User: A phenylalanine on a loop of the target sits amid several binder side chains. The target is a chalcone isomerase domain-containing protein from Inhella, possibly just one domain, and the binder is a 74-residue minibinder.

Target: MSCKSPWSRREALGAVLLAALSPAVRSQPALEPLPEWPLRAQARFRVFGLHVYDARLYAPQALDAQRWPEQPFALELEYARDLKGERIADRSLEEMQRQGELPAAQAQAWLAAMRATFPDVRAGDRLRGVHEPERGARFWFNGKPRGEPLAADFSRRFFGIWLHPATSASDLRRRLLGL

Starting binder: MSKKEEVYKEMDYLIEMFGMALKMYGEELQEVKDGAKAGEDLEEVMEYYRDTVSALGDGIAEFERKFTKALKEL

Structure prediction before any mutation:
């Protein structure tokens, strides 16, 4: 049974934006950012009008369009749809391959690592990736550590999904980078 | 993976996501019908309907651009 009728939902679209700007940031114990990293950007990702997730970027400094691979940050996706983890991993590799040639053995190893790391998600689930330039990537699912830490070269390529100029989601990239 | 295999995977993704979007728009149009039957303000019903159809049209145009691009890369 639907949680909310669209008549109340449509009127709440403006309220959703206000809620994202006001009470979620200030009051709830379920804040997702690292304690010392402020929210820098957030954007809704849609494909063909379908709301897939909300992305929230946390970082000690605003990300630079060229230097972001050398900057620490967290990117958290709050999913609006149920998606299989295997498909999230497969799609991630395809997006990583858009950034340039990737040796087949490395692609296979990274795909296996992502398939081991990314869970099936349901609407409302949060998957957070933390990029530390020299240490690599770590993931949390709904606040709990998920999978093994992954290397720095993986992390740069993985977060390039959103931040590299070759991204398939150029509007999302612009919003996350403040361009 | 070969270039063609990458394109086929992109096409699979586009088809899957567009199918999900079409299901969503169908559900929204059902809500238009339900609102009208429930006696909701007709001007609001019409606005929701027009917004839904407009968004669907934009989605179709986006799909055509992306899928055509994929076909041309084969």

How do they meet?

Advisor: That residue is the target's F48, contacted by both binder helices. The site also includes the target's strand residues V47, L50 and V52 and helical residues R87, R91, E94 and R98. All structures and outcomes here are computed, and none is confirmed by experiment. Each mutant is compared with the reference, the best binder so far.

User: What about Y13F/F63V? The binder's Y13 rests against target R91, and its F63 against target F48.

Advisor: The mutant scores below the reference. It yields no reliable pose, so the loss can't be traced to either swap.

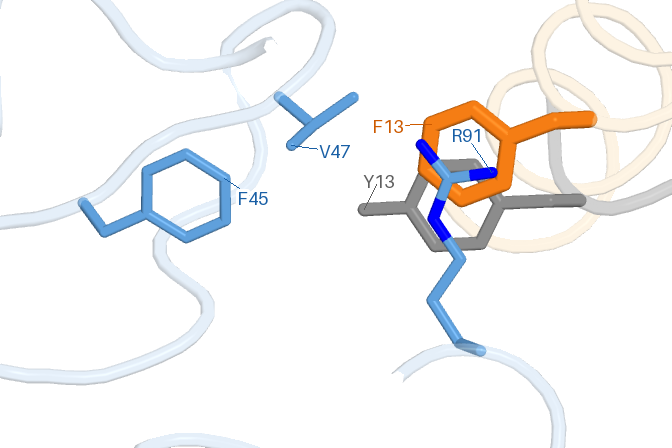
Y13F is shown near target F45, V47 and R91, with the old side chain gray, the new one orange and target residues blue. These views use one predicted model apiece and draw its polar contacts as dashes; a bond that most other predictions lack is treated as absent in the text.

User: And M17W/E28Q? Binder M17 contacts target V47 and F48, while E28 grazes target R10.

Advisor: This pair outperforms in silico and becomes the reference. W17 keeps those contacts and adds target L50, V52, R81 and L83, while Q28 has no steady partner. The broad indole probably covers this largely hydrophobic patch better, though neither swap is tested alone.

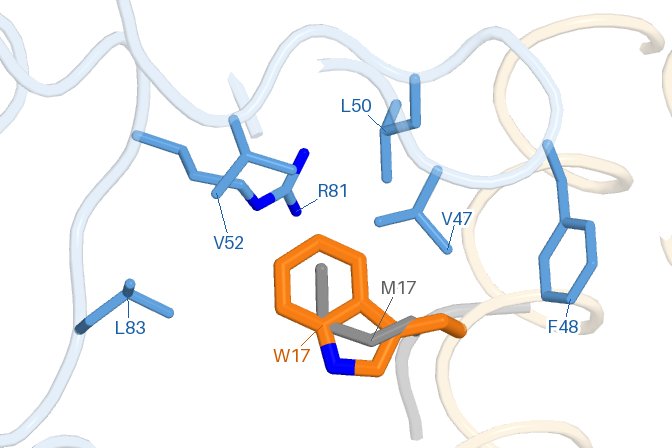
M17W is shown with target V47, F48, L50, V52, R81 and L83.

User: In Y13W/M24N, the old tyrosine lies against target R91 and the methionine against target L50. What happens?

Advisor: The mutant scores above the reference, and both swaps carry forward. W13 touches target V47 as well as R91, and N24 still meets L50. The larger ring may help by spanning valine and arginine, but its share isn't isolated.

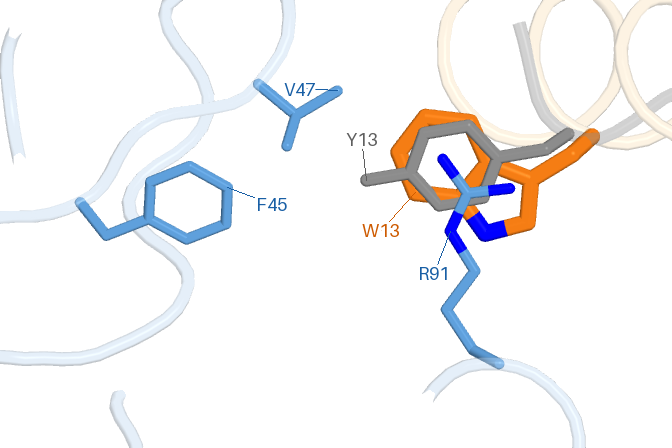
Y13W is shown with target F45, V47 and R91.

User: How about F18Y/M20D? Binder F18 contacts target F48, and M20 brushes target L50.

Advisor: It is computed to be strongly unfavorable. Y18 still meets F48, and D20 forms a salt bridge with target R87. Placing a hydroxyl or a charge near hydrophobic surface may cost more than that bridge returns.

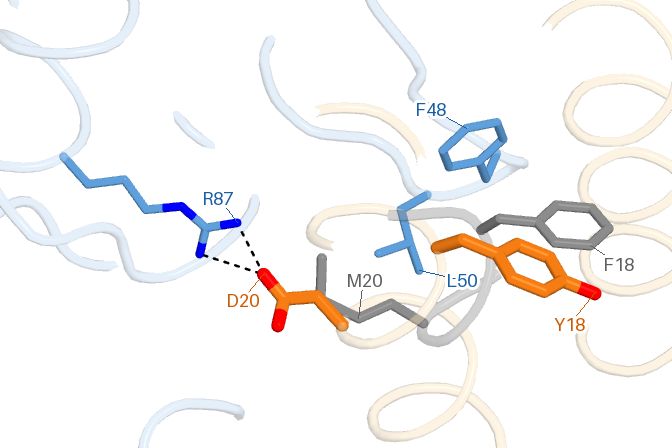
F18Y and M20D are shown with target F48, L50 and R87.

User: And M20Q alone, replacing that same light contact with target L50?

Advisor: It underperforms in silico. Q20 only skims target L50 and R81. Both polar replacements appear in losing mutants, suggesting that a nonpolar side chain suits this edge.

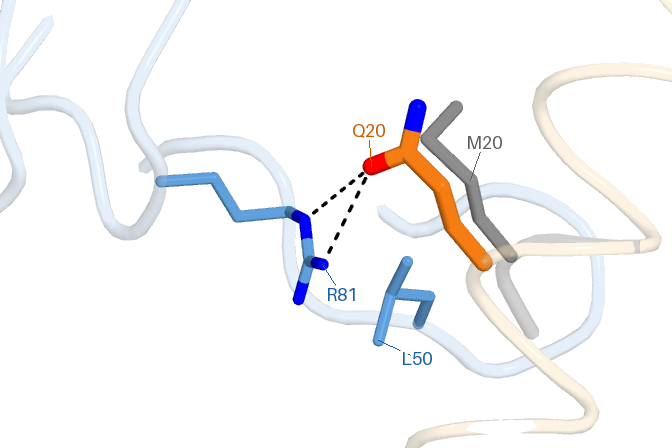
M20Q is shown with target L50 and R81.

User: Binder E10 forms salt bridges with target R91 and R98 but sits near the like-charged target E94. What does E10Q do?

Advisor: The swap is computed to be unfavorable. Q10 hydrogen-bonds to both arginines, yet losing the charge attraction apparently outweighs any relief from E94.

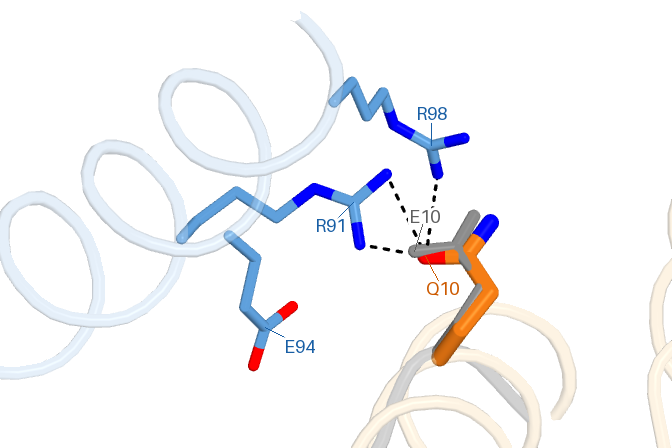
E10Q is shown with target R91, E94 and R98, the old binder laid onto the new pose.

User: What of A21N, where the binder's alanine nestles against target F48?

Advisor: That mutant scores far below the reference. No dependable pose emerges, so I can only infer that a larger, polar side chain fits poorly against the loop.

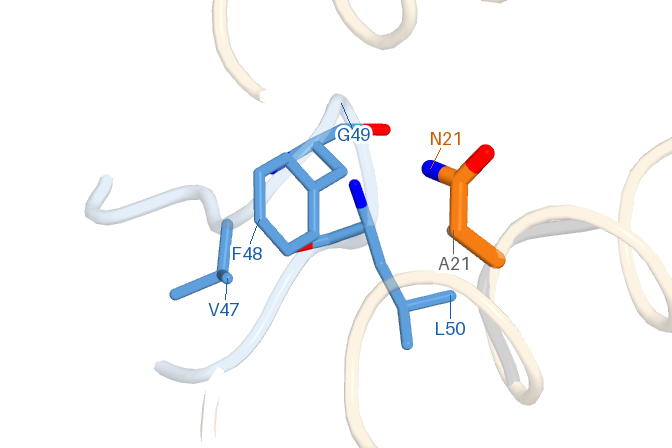
A21N is shown with target V47, F48, G49 and L50, the mutant laid onto the earlier design's pose.

User: Take E16D/F18I. Binder E16 has a salt bridge with target R87, and F18 leans on target F48.

Advisor: Together they underperform in silico. D16 keeps the bridge, I18 still touches F48, and binder Y25 gains a hydrogen bond to the backbone of target G49. These contacts don't explain the decline.

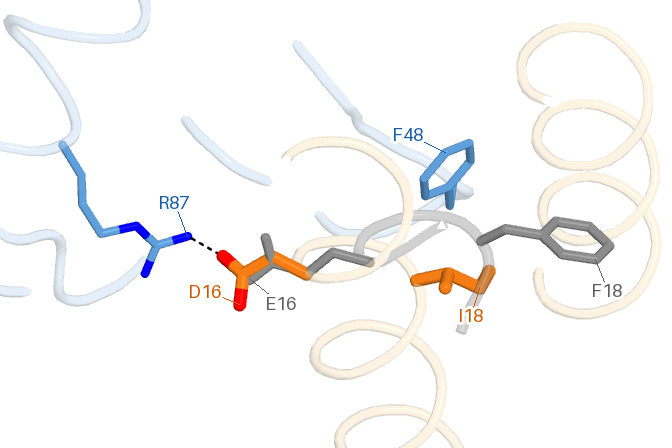
E16D and F18I are shown with target F48 and R87.

User: Does E10Y behave differently, replacing the glutamate that pairs with target R91 and R98?

Advisor: It also scores below the reference. Y10 lies against R91, but both salt bridges are gone, which again suggests that the negative charge matters.

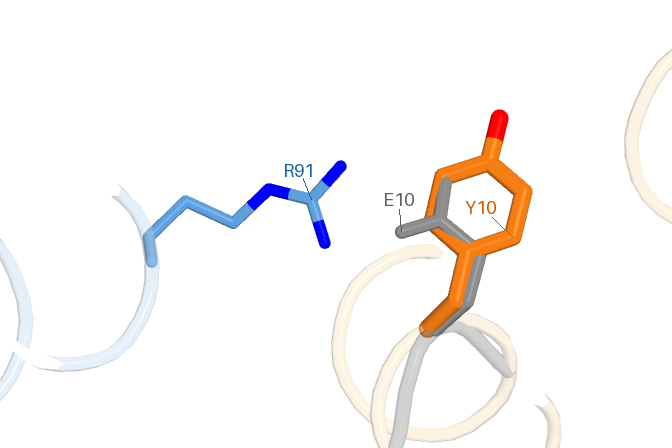
E10Y is shown with target R91, the old binder laid onto the new pose.

User: What about E16G/F18L, at the residues meeting target R87 and F48 respectively?

Advisor: The pair is computed to be highly unfavorable. L18 retains contact with F48, but G16 has no stable partner, and binder E10 loses its bridge to target R98. Glycine may also loosen the helix, although the two swaps can't be separated.

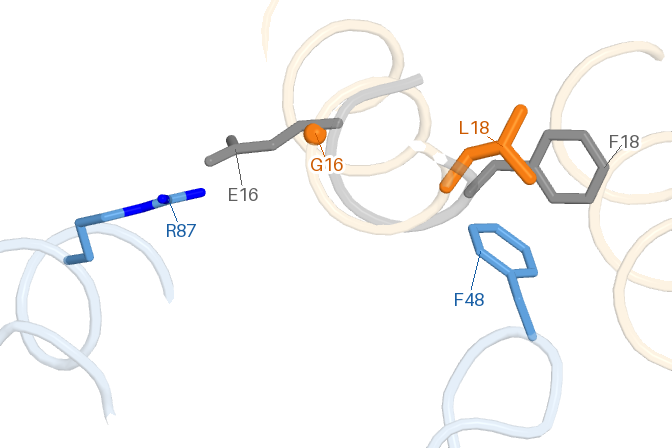
F18L and E16G are shown with target F48 and R87.

User: And K9Q/E10L? Binder K9 pairs with target E94, beside E10's bridges to R91 and R98.

Advisor: This mutant underperforms by a wide margin in silico. Neither new residue holds a steady target contact. Binder N24 and Y25 gain hydrogen bonds to target R81 and the G49 backbone respectively, which seemingly can't replace the lost charge pairs.

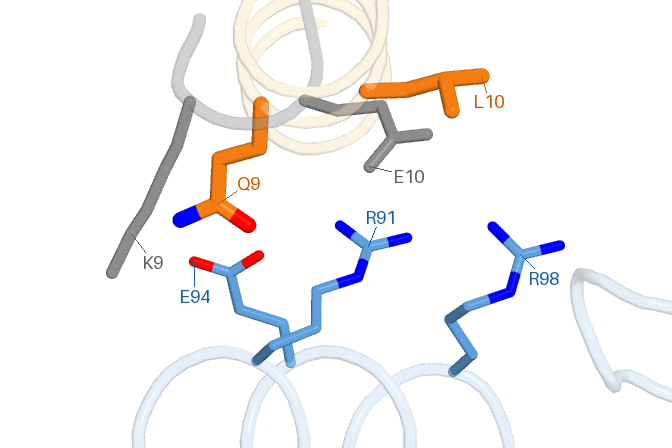
E10L and K9Q are shown with target R91, E94 and R98.

User: Binder Y25 hydrogen-bonds to the backbone of target F48 and rests on G49. How does Y25E fare?

Advisor: It scores below the reference. E25 makes no lasting contact, probably because glutamate lacks both tyrosine's reach and its hydrogen-bond donor.

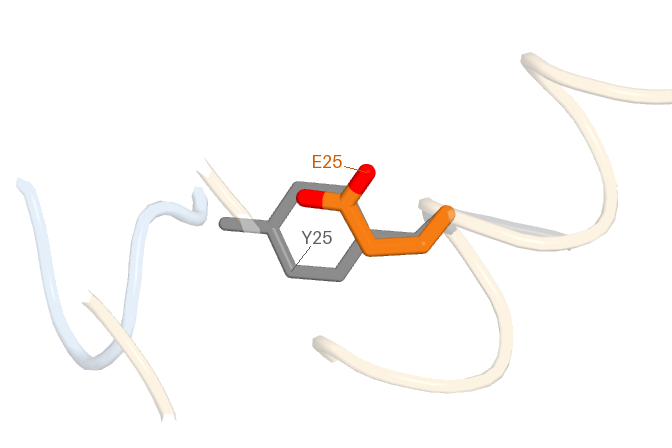
Y25E is shown with the old binder laid onto the new pose, and no target residue is close enough to be drawn.

User: What about G59A in the binder's second helix, where glycine only grazes target F48?

Advisor: The swap is computed to be favorable, and the mutant becomes the reference. A59 sits against F48. Its methyl group likely fills a small gap, and alanine also favors a helix more than glycine does.

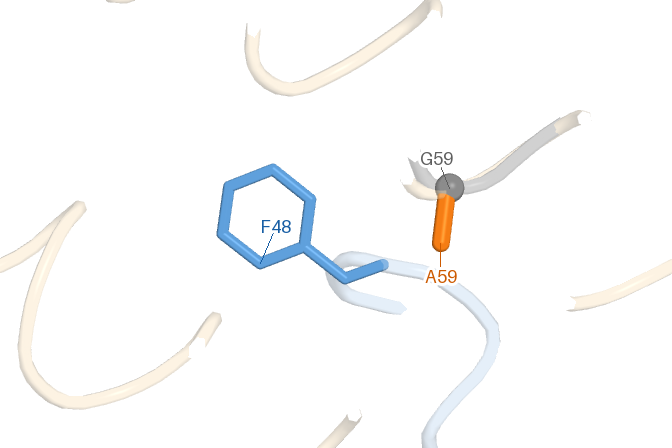
G59A is shown with target F48.

User: And N24P, where the binder's asparagine contacts target L50?

Advisor: It underperforms in silico. P24 keeps only faint contact with L50, and the pose moves: binder A21 gains contact with target F48, while binder V45 and Y48 leave target W7. Proline plausibly distorts the first helix.

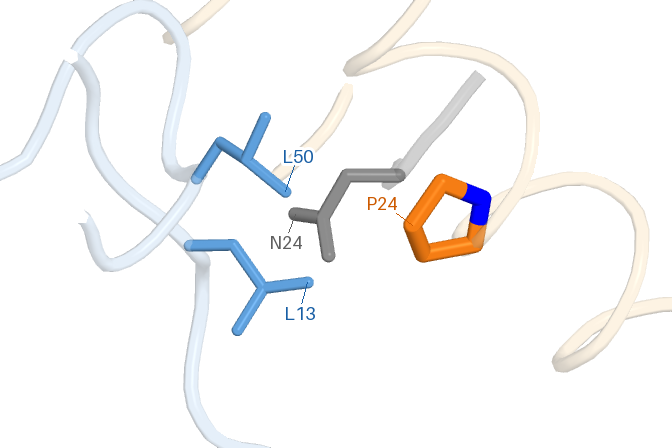
N24P is shown with target L13 and L50.

User: Consider W17F/V45F. Binder W17 spans target V47, F48, L50, V52, R81 and L83, and binder V45 touches target W7.

Advisor: The mutant scores far below the reference. F17 reaches only V47, F48 and V52, while binder F45 stays against W7. The pose shifts, and target L50 trades binder A21 for M20. The smaller ring at 17 is a likely cause, but V45F may contribute.

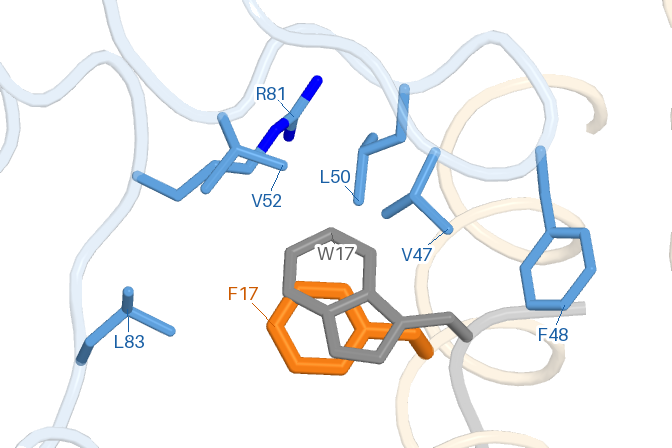
W17F is shown with target V47, F48, L50, V52, R81 and L83.

User: Which design comes out best overall?

Advisor: The one carrying Y13W/M17W/M24N/E28Q/G59A. It scores far above the start, and its predicted interface is confident.

Final binder: MSKKEEVYKEMDWLIEWFGMALKNYGEQLQEVKDGAKAGEDLEEVMEYYRDTVSALGDAIAEFERKFTKALKEL

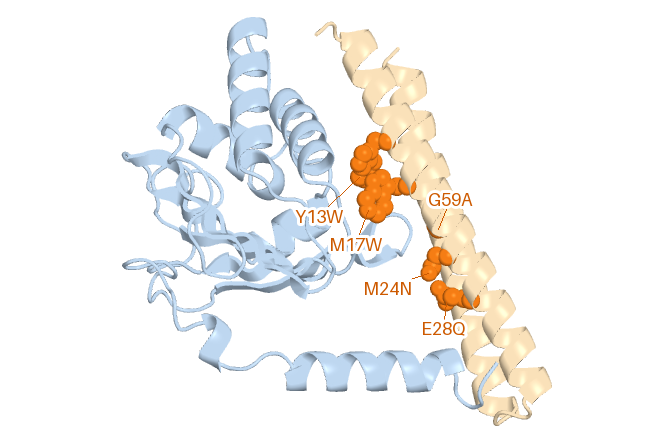
The final complex is shown with the target pale blue, the binder pale orange and side chains that differ from the start as orange spheres.

User: So what does this target want from a binder?

Advisor: The predictions favor a nonpolar enclosure for target F48, built from binder L14, W17, F18, A59 and F63, with Y25 and E62 hydrogen-bonding to its backbone. They favor tryptophan at 17 to cover the patch around target V47, L50 and V52, and at 13 to span V47 and R91, though both arrive with companion swaps. Alanine suits binder positions 21 and 59 beside the loop.

Along the target's charged helix, they favor an acid at binder position 10 facing R91 and, less certainly, a lysine at 9 facing E94. Farther out, binder V45 and Y48 rest against target W7.

The changes to avoid, by these predictions, are removing the charge at 10, polar residues at 20 or 21, glutamate at 25 and proline at 24. Every mutant replacing F18 or shrinking W17 also loses ground, though always with a second swap present.